The target is a bacterial CdiA-CT RNase A domain-containing protein from Streptomyces, possibly just one domain of it: MRLRDQPGAPAASSFTDLAAAQKYTQAVISNDANENRIADWIDSTRKKIQNNPNYDPNKSEIQPPLYLQFPGDQVGKSVSRDDYTTHGMNAQASNPDWVQVRLIYKHDLDPPFIVLTAMPHKGP

The starting binder is a nanobody (VHH): QVQLQESGGGLVQAGGSLRLSCAASGRTSSIWAMGWYRQAPGKEREFVATIIADDYTEYADSVKGRFTISRDNAKNTVYLQMNSLKPEDTAVYYCAAVANTRYSLFFFPEVYDYWGQGTQVTVSS

The predicted pose of the binder on its target:
């Protein structure tokens, strides 16, 4: 989770446990529209490798991040961190029902990417 | 097969600094993320920091602004610079590495394939 890239966000948005994190992350990646975006991104990155042998594909991150909404789910908590000293946090942004996933290209893998971050989110 | 070895632990007064090192040996080309965890007596092992793909870093809230993770790829070594140390930072610090899991969520220790033996950090008040 990359808190430095989200000014004003909660100190952590977290899934309830590892099983939930894996379930939602896989659902985001496996969503049909997101799969098409991943395929297009992989193809675009491979073309850059072919067109420029000095290109470093391992710096390629899918942009924008992947999103999926899970209506009716409580995918995580952004308001109820244990320290409860979140007086500067936006309590009205109660229980997020979207998940954001960031992927970065990794040339050595098949498929050629890793999950950089995955987190509960308010939406794109 | 990867081996991780931590060093740099010790005793320090509150407010002081330490720098931990984690040297990786073996088939290190398969490692794409490395991180630090810590465990105080009677507590669960907790996430401290991770570095992904050379320059993406994440930190636990309790150490953000005080600790810095960095990597020297030429030496296959990850560092944890720990400043403004507090007695609450007293723990065994473990280095960990990810090689096999693509869908890793770096706050969960279950995604790390390799672990070091740990180095003790003790912060006196």
């Amino acid at each position: 989770m990359r808190l430095r890239d989200q000014p004003g966000a909660p100190a952590a948005s977290s899934f309830t446990d590892l099983a939930a994190a894996q379930k939602y992350t896989q659902a985001v990646i496996s969503n049909d529209a997101n799969e098409n975006r991943i395929a297009d991104w992989i193809d675009s990155t491979r073309k850059k490798i072919q067109n420029n042998p000095n290109y470093d594909p391992n710096k390629s991150e899918i942009q924008p991040p992947l999103y999926l909404q899970f209506p009716g789910d409580q995918v995580g908590k952004s308001v109820s961190r244990d320290d409860y000293t979140t007086h500067g946090m936006n309590a009205q942004a109660s229980n997020p029902d979207w998940v954001q996933v960031r992927l970065i290209y990794k040339h050595d893998l098949d498929p050629p990417f890793i999950v950089l971050t995955a987190m509960p989110h308010k939406g794109p | 097969q990867v081996q991780l070895q931590e060093s740099g632990g010790g005793l320090v007064q509150a407010g002081g600094s330490l720098r931990l090192s984690c040297a990786a040996s073996g088939r290190t080309s398969s490692i794409w993320a490395m991180g630090w965890y810590r465990q105080a007596p009677g507590k669960e092992r907790e996430f401290v920091a991770t570095i992904i793909a050379d320059d993406y870093t994440e930190y636990a809230d309790s150490v953000k602004g005080r600790f810095t993770i960095s990597r020297d790829n030429a030496k296959n070594t990850v560092y944890l610079q720990m400043n403004s140390l507090k007695p609450e930072d007293t723990a065994v610090y473990y280095c960990a590495a990810v090689a096999n899991t693509r869908y890793s969520l770096f706050f969960f220790p279950e995604v790390y394939d390799y672990w070091g033996q740990g180095t003790q950090v003790t912060v006196s008040s």

The site on the target includes a helical face (Leu18, Ala21, Gln22, Thr25, Gln26), largely hydrophobic strand residues (Ile104, Phe113 to Ala118) and a loop running through Lys106 to Pro111. Numbering is sequential along each chain, rather than by an antibody scheme.

All structures and outcomes are computed, not measured, with each effect judged from a modelled interface. Every substitution is in the binder and is made on the parent, the best design so far. The first parent is the starting nanobody, which has no reliable placement on the target.

Trial 1. What does Glu58Tyr + Arg102Glu do?

Result: The variant is a poorer predicted binder than the parent. CDR2 trades an acid for an aromatic ring, and a CDR3 charge turns from positive to negative. Neither design is placed reliably, so contacts cannot explain the drop.

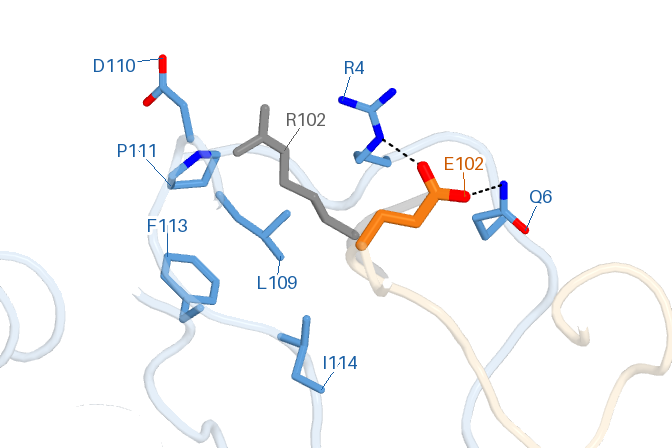
Arg102Glu, with the old side chain in gray, the new one in orange and target residues, including Leu109, Asp110 and Phe113, in blue. Only one of the repeated predictions is pictured each time, with dashes for its possible hydrogen bonds; the text follows the consensus of the predictions, so the two can differ.

Trial 2. How does Ile52Glu + Glu58Arg compare with the parent?

Result: Computed binding goes down. CDR2 gains an acid in place of a hydrophobic side chain and reverses its charge at 58. The pose stays uncertain, and the pair is dropped.

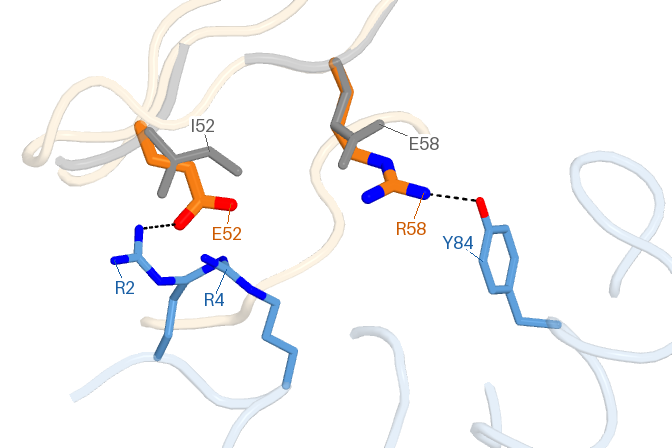
Ile52Glu + Glu58Arg with target Arg2, Arg4 and Tyr84, the parent overlaid on the variant's pose.

Trial 3. What follows from Glu58Asp + Phe108Val?

Result: The pair is expected to reduce affinity. Aspartate keeps the CDR2 charge on a shorter side chain, while valine removes an aromatic ring from CDR3. Without a dependable pose, neither change can be tied to a lost contact.

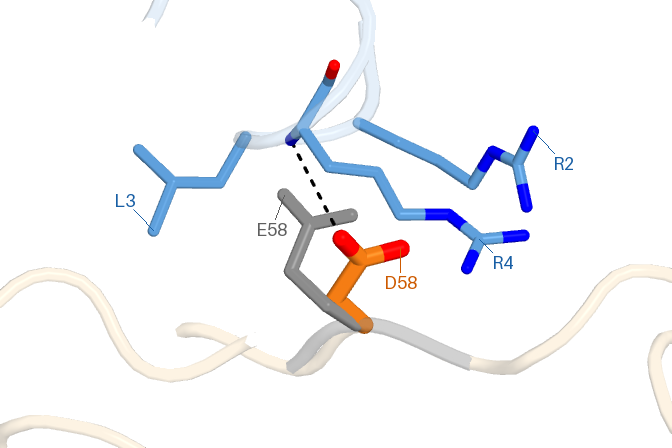
Glu58Asp with target Arg2, Leu3 and Arg4, the parent overlaid on the variant's pose.

Trial 4. Does Trp32Phe + Arg102Gly help or hurt?

Result: It is predicted to impair binding. The CDR1 ring shrinks, and CDR3 loses a long, charged side chain. Glycine may also loosen the loop, though the placement is too uncertain to support a specific cause.

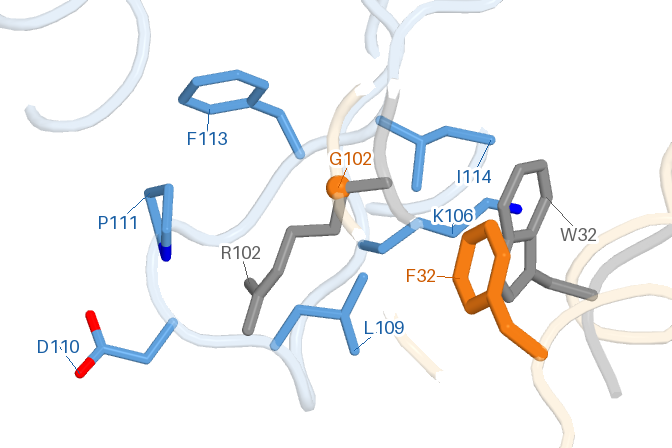
Trp32Phe + Arg102Gly with target residues including Lys106, Asp110 and Ile114.

Trial 5. What is the effect of Asp55Gln + Glu58Thr?

Result: This is a poorer predicted binder. Two CDR2 acids become neutral polar residues, and removing that negative charge does not settle the nanobody on the target. The parent stays.

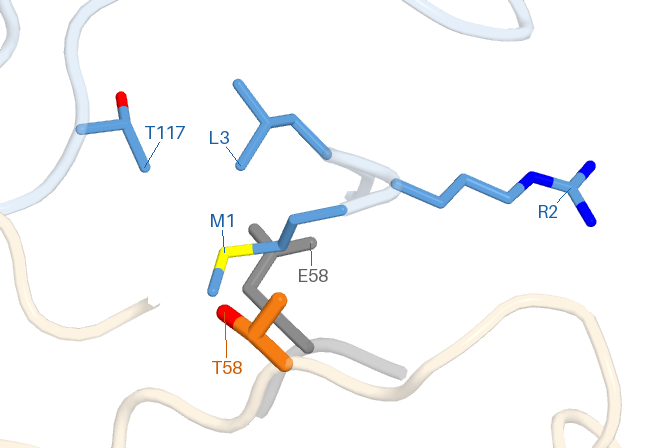
Glu58Thr with target Met1, Arg2, Leu3 and Thr117.

Trial 6. How does Phe107Tyr + Glu110Leu fare?

Result: Computed binding goes down. Within CDR3, a ring gains a hydroxyl and an acid becomes hydrophobic. No trustworthy pose emerges, and the two effects cannot be separated.

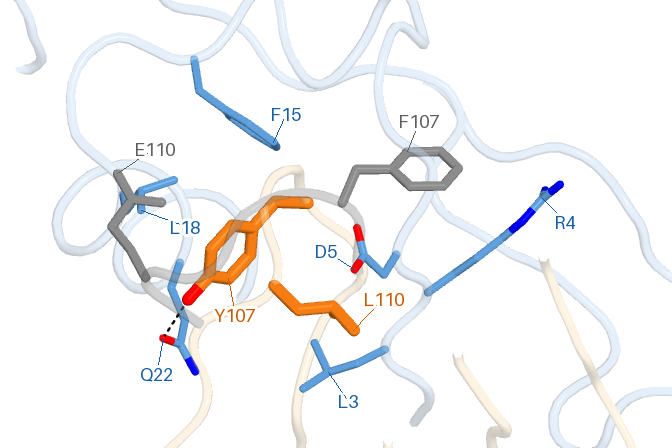
Phe107Tyr + Glu110Leu with target residues including Phe15, Leu18 and Gln22, the parent overlaid on the variant's pose.

Trial 7. What happens with Ala99Glu + Arg102Ser?

Result: These substitutions are expected to reduce affinity. Both make CDR3 more negative, one by adding an acid and the other by removing a base. That shift may be unfavorable, but there are no reliable contacts to check it against.

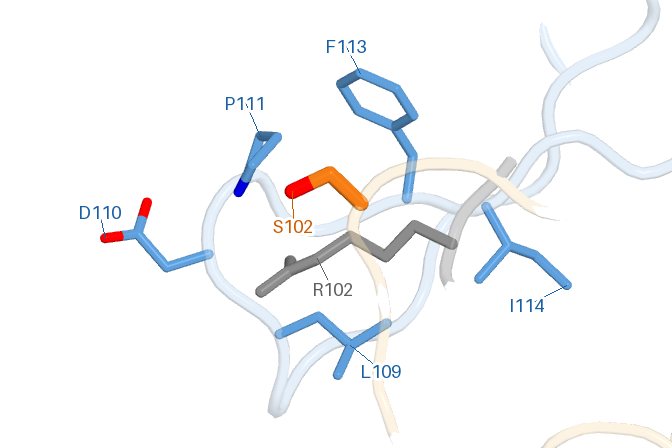
Arg102Ser with target residues including Leu109, Asp110 and Pro111.

Trial 8. Which way does Arg102Ile + Tyr103Trp move the prediction?

Result: The change is predicted to impair binding. Neighboring CDR3 positions receive a branched hydrocarbon and a larger ring, yet the added hydrophobic surface leaves the pose unresolved.

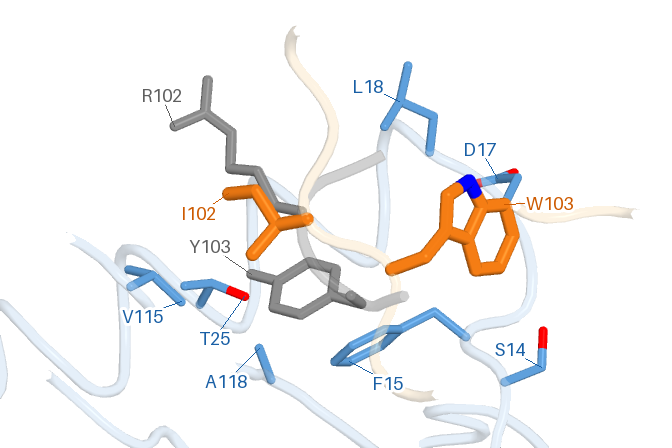
Arg102Ile + Tyr103Trp with target residues including Leu18, Thr25 and Val115, the parent overlaid on the variant's pose.

Trial 9. What comes of Glu58Met + Arg102Leu?

Result: The outcome is a poorer predicted binder. Nonpolar side chains replace one charge in CDR2 and another in CDR3, giving up their capacity for salt bridges. The placement remains doubtful, so the cause is open.

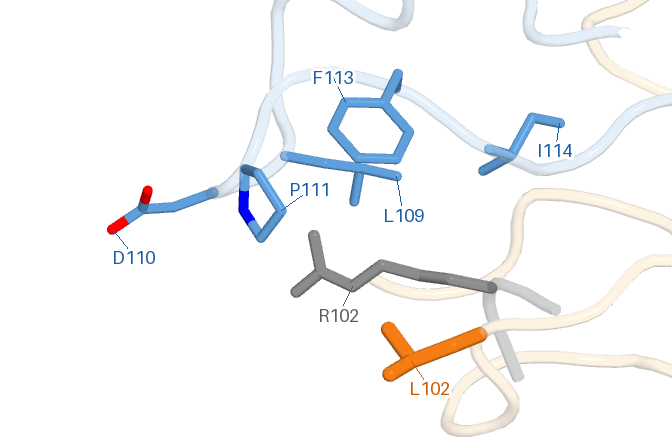
Arg102Leu with target residues including Leu109, Pro111 and Phe113.

Trial 10. How does the design respond to Arg102Gln + Phe108Asp?

Result: Its computed binding goes down. Glutamine can still donate hydrogen bonds but lacks arginine's charge and reach, and aspartate puts a small acid where CDR3 had a ring. No firm pose shows which matters.

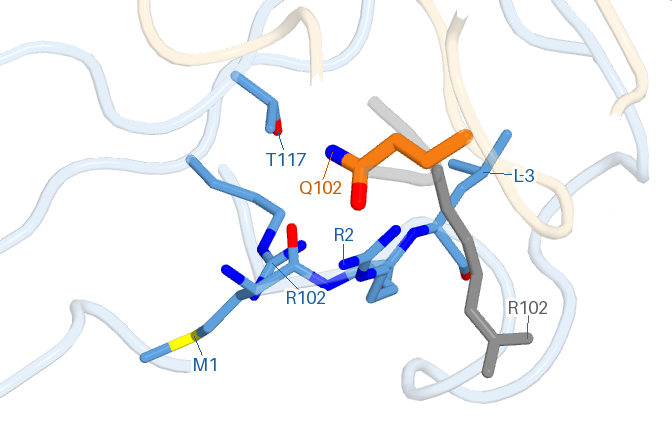
Arg102Gln with target residues including Met1, Thr117 and the target's own Arg102, the parent overlaid on the variant's pose.

Trial 11. What does Arg102Glu + Ser104Trp change?

Result: It is expected to reduce affinity. CDR3 takes a charge reversal and a much bulkier side chain two positions along. Either could disturb the loop, but the modelled complex is too uncertain to tell.

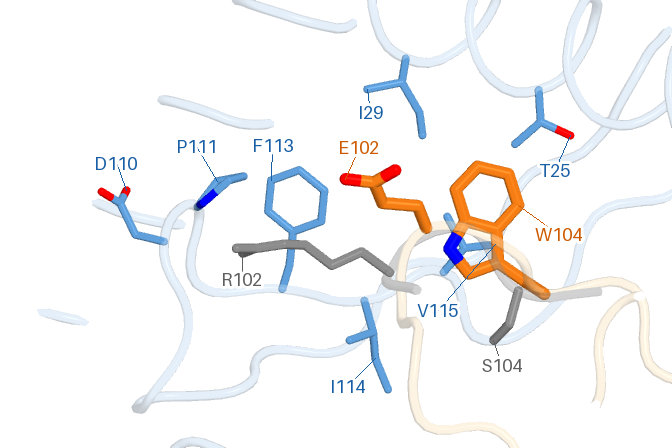
Arg102Glu + Ser104Trp with target residues including Thr25, Asp110 and Val115.

Trial 12. Where does Trp32Val + Glu110Leu stand against the parent?

Result: It is a poorer predicted binder. Aliphatic side chains replace a broad ring in CDR1 and an acid in CDR3, again with no dependable contacts to interpret. The starting design remains the parent.

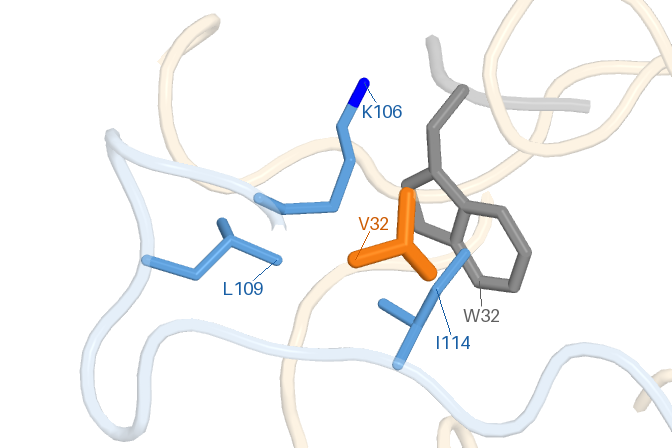
Trp32Val with target Lys106, Leu109 and Ile114.

Trial 13. What is the effect of Ala53Leu + Leu105Phe?

Result: Computed binding goes up sharply, and the nanobody now takes a defined pose. Binder Leu53 in CDR2 rests against target Ile104, Lys106 and Ile114. Binder Phe105 in CDR3 lies on the helical face, against target Leu18, Ala21, Gln22 and Thr25.

Both substitutions enlarge a nonpolar side chain. Leucine plausibly reaches strand residues that alanine cannot, while the flat phenyl ring may cover more of the helix than leucine does. Neither is tested alone, so the credit belongs to the pair, and both are carried forward.

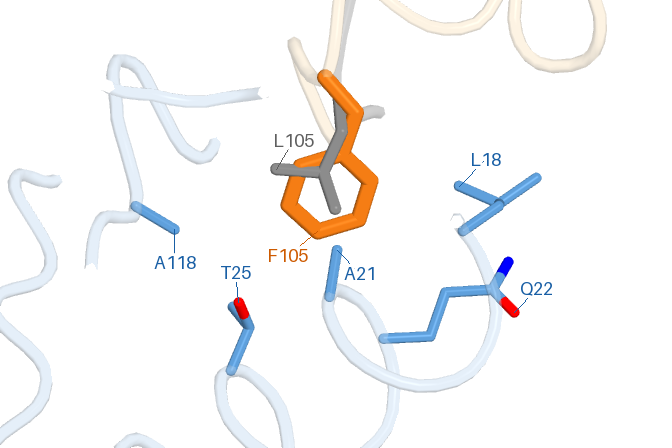
Leu105Phe with target Leu18, Ala21, Gln22, Thr25 and Ala118.

Trial 14. How does Ser104Gly + Phe107Tyr fare?

Result: This CDR3 pair is predicted to improve binding. In the parent, binder Ser104 touches target Leu116 and hydrogen bonds to the backbone of target Val115 and Leu116. Gly104 keeps only a backbone-to-backbone bond with Val115. Binder Phe107 sits against target Pro10 and Ser13, whereas Tyr107 finds no lasting partner. Elsewhere, binder Arg102 gains contact with target Leu109, and binder Val111 loses contact with target Leu18.

Because the substituted positions lose contacts, these do not readily explain the gain. One possibility is that glycine lets the loop fit the target strand with less strain. Both substitutions join the parent.

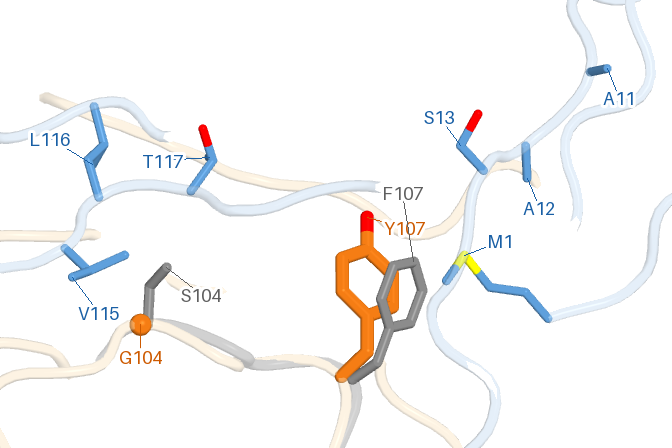
Ser104Gly + Phe107Tyr with target residues including Ser13, Val115 and Leu116.

Trial 15. What follows from Trp32Arg + Arg102Tyr?

Result: The variant is a far poorer predicted binder and loses its defined pose. In the parent, binder Trp32 in CDR1 lies against target Lys106 and Ile114. Binder Arg102 in CDR3 runs along target Leu109, Pro111 and Phe113 and hydrogen bonds to the backbone of target Asp110, Pro111 and Phe113, while its own backbone pairs with that of target Val115.

Tyrosine probably cannot reproduce the bonds made by arginine's guanidinium group, and an arginine at 32 would bring positive charge near target Lys106. Either or both could account for the loss, and neither is kept.

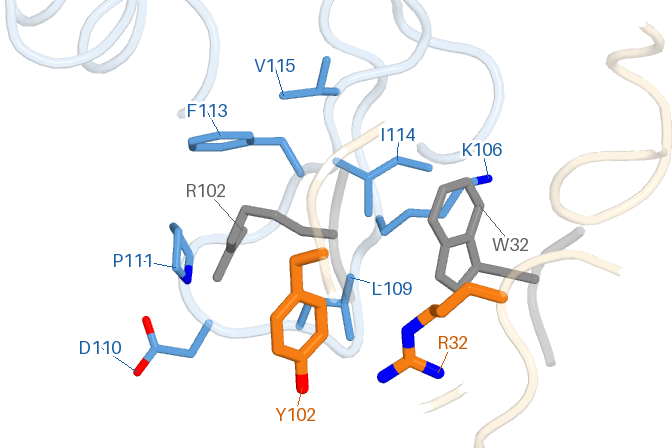
Trp32Arg + Arg102Tyr with target residues including Lys106, Asp110, Phe113 and Ile114.

Trial 16. Does Tyr103Trp + Phe108Tyr help or hurt?

Result: The pair is expected to reduce affinity. In CDR3, binder Tyr103 contacts target Thr25 and Val115 and hydrogen bonds to target Gln26. Trp103 keeps that packing and reaches target Ile29, but loses the hydrogen bond. Binder Tyr108, like Phe108, sits against target Asp17 and Leu18, and it adds a hydrogen bond to the backbone of target Phe15.

The lost Gln26 bond or tryptophan's bulk may outweigh the new contacts, although a cost from the hydroxyl at 108 cannot be excluded. The parent is retained.

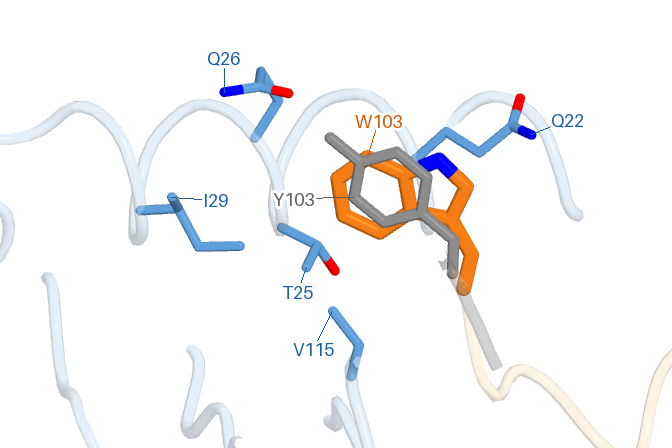
Tyr103Trp with target Gln22, Thr25, Gln26, Ile29 and Val115.

The best design overall comes from trial 14 and carries Ala53Leu + Ser104Gly + Leu105Phe + Phe107Tyr. It is a far better predicted binder than the start, with an interface modelled at moderate confidence.

Its sequence is: QVQLQESGGGLVQAGGSLRLSCAASGRTSSIWAMGWYRQAPGKEREFVATIILDDYTEYADSVKGRFTISRDNAKNTVYLQMNSLKPEDTAVYYCAAVANTRYGFFYFPEVYDYWGQGTQVTVSS

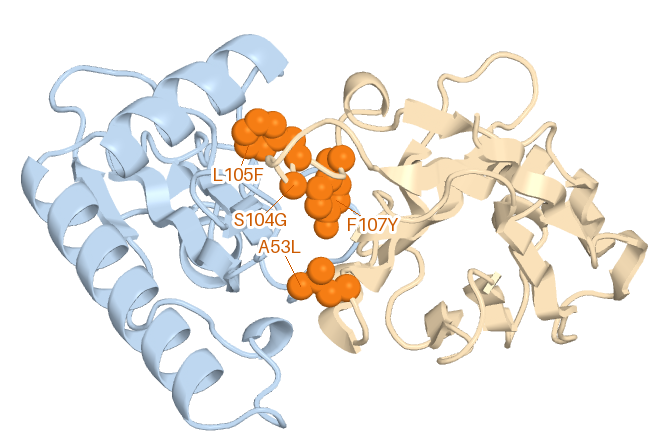
The whole final complex, with the target in pale blue, the binder in pale orange and the side chains that differ from the start as orange spheres.

Against this target, the predictions favor hydrophobic cover on two surfaces. On the strands, aromatic and aliphatic side chains (binder Trp32, Ile52, Leu53 and Tyr56) cover target Ile104, Ile114 and Leu116. On the helical face, the rings of binder Phe105 and Phe108 gather at target Leu18, joined by binder Glu110. The largest predicted gain comes with leucine at 53 and phenylalanine at 105 together.

The favored design also supplies specific polar contacts: arginine at binder position 102 for the target's backbone, tyrosine at 103 for target Gln26, and a compact glycine at 104 that pairs with target Val115. Binder Asp55 forms a salt bridge with target Lys59, while binder Asp54 lies close to the like-charged target Asp56, a possible liability left untested.

The predictions argue against replacing binder Arg102, Trp32 or Phe108, or enlarging Tyr103 to tryptophan. Every variant that replaces binder Glu58 is also a poorer predicted binder, though the final contacts do not say why. Each of these cautions rests on paired substitutions, many without a reliable pose, so none isolates the worth of a single side chain.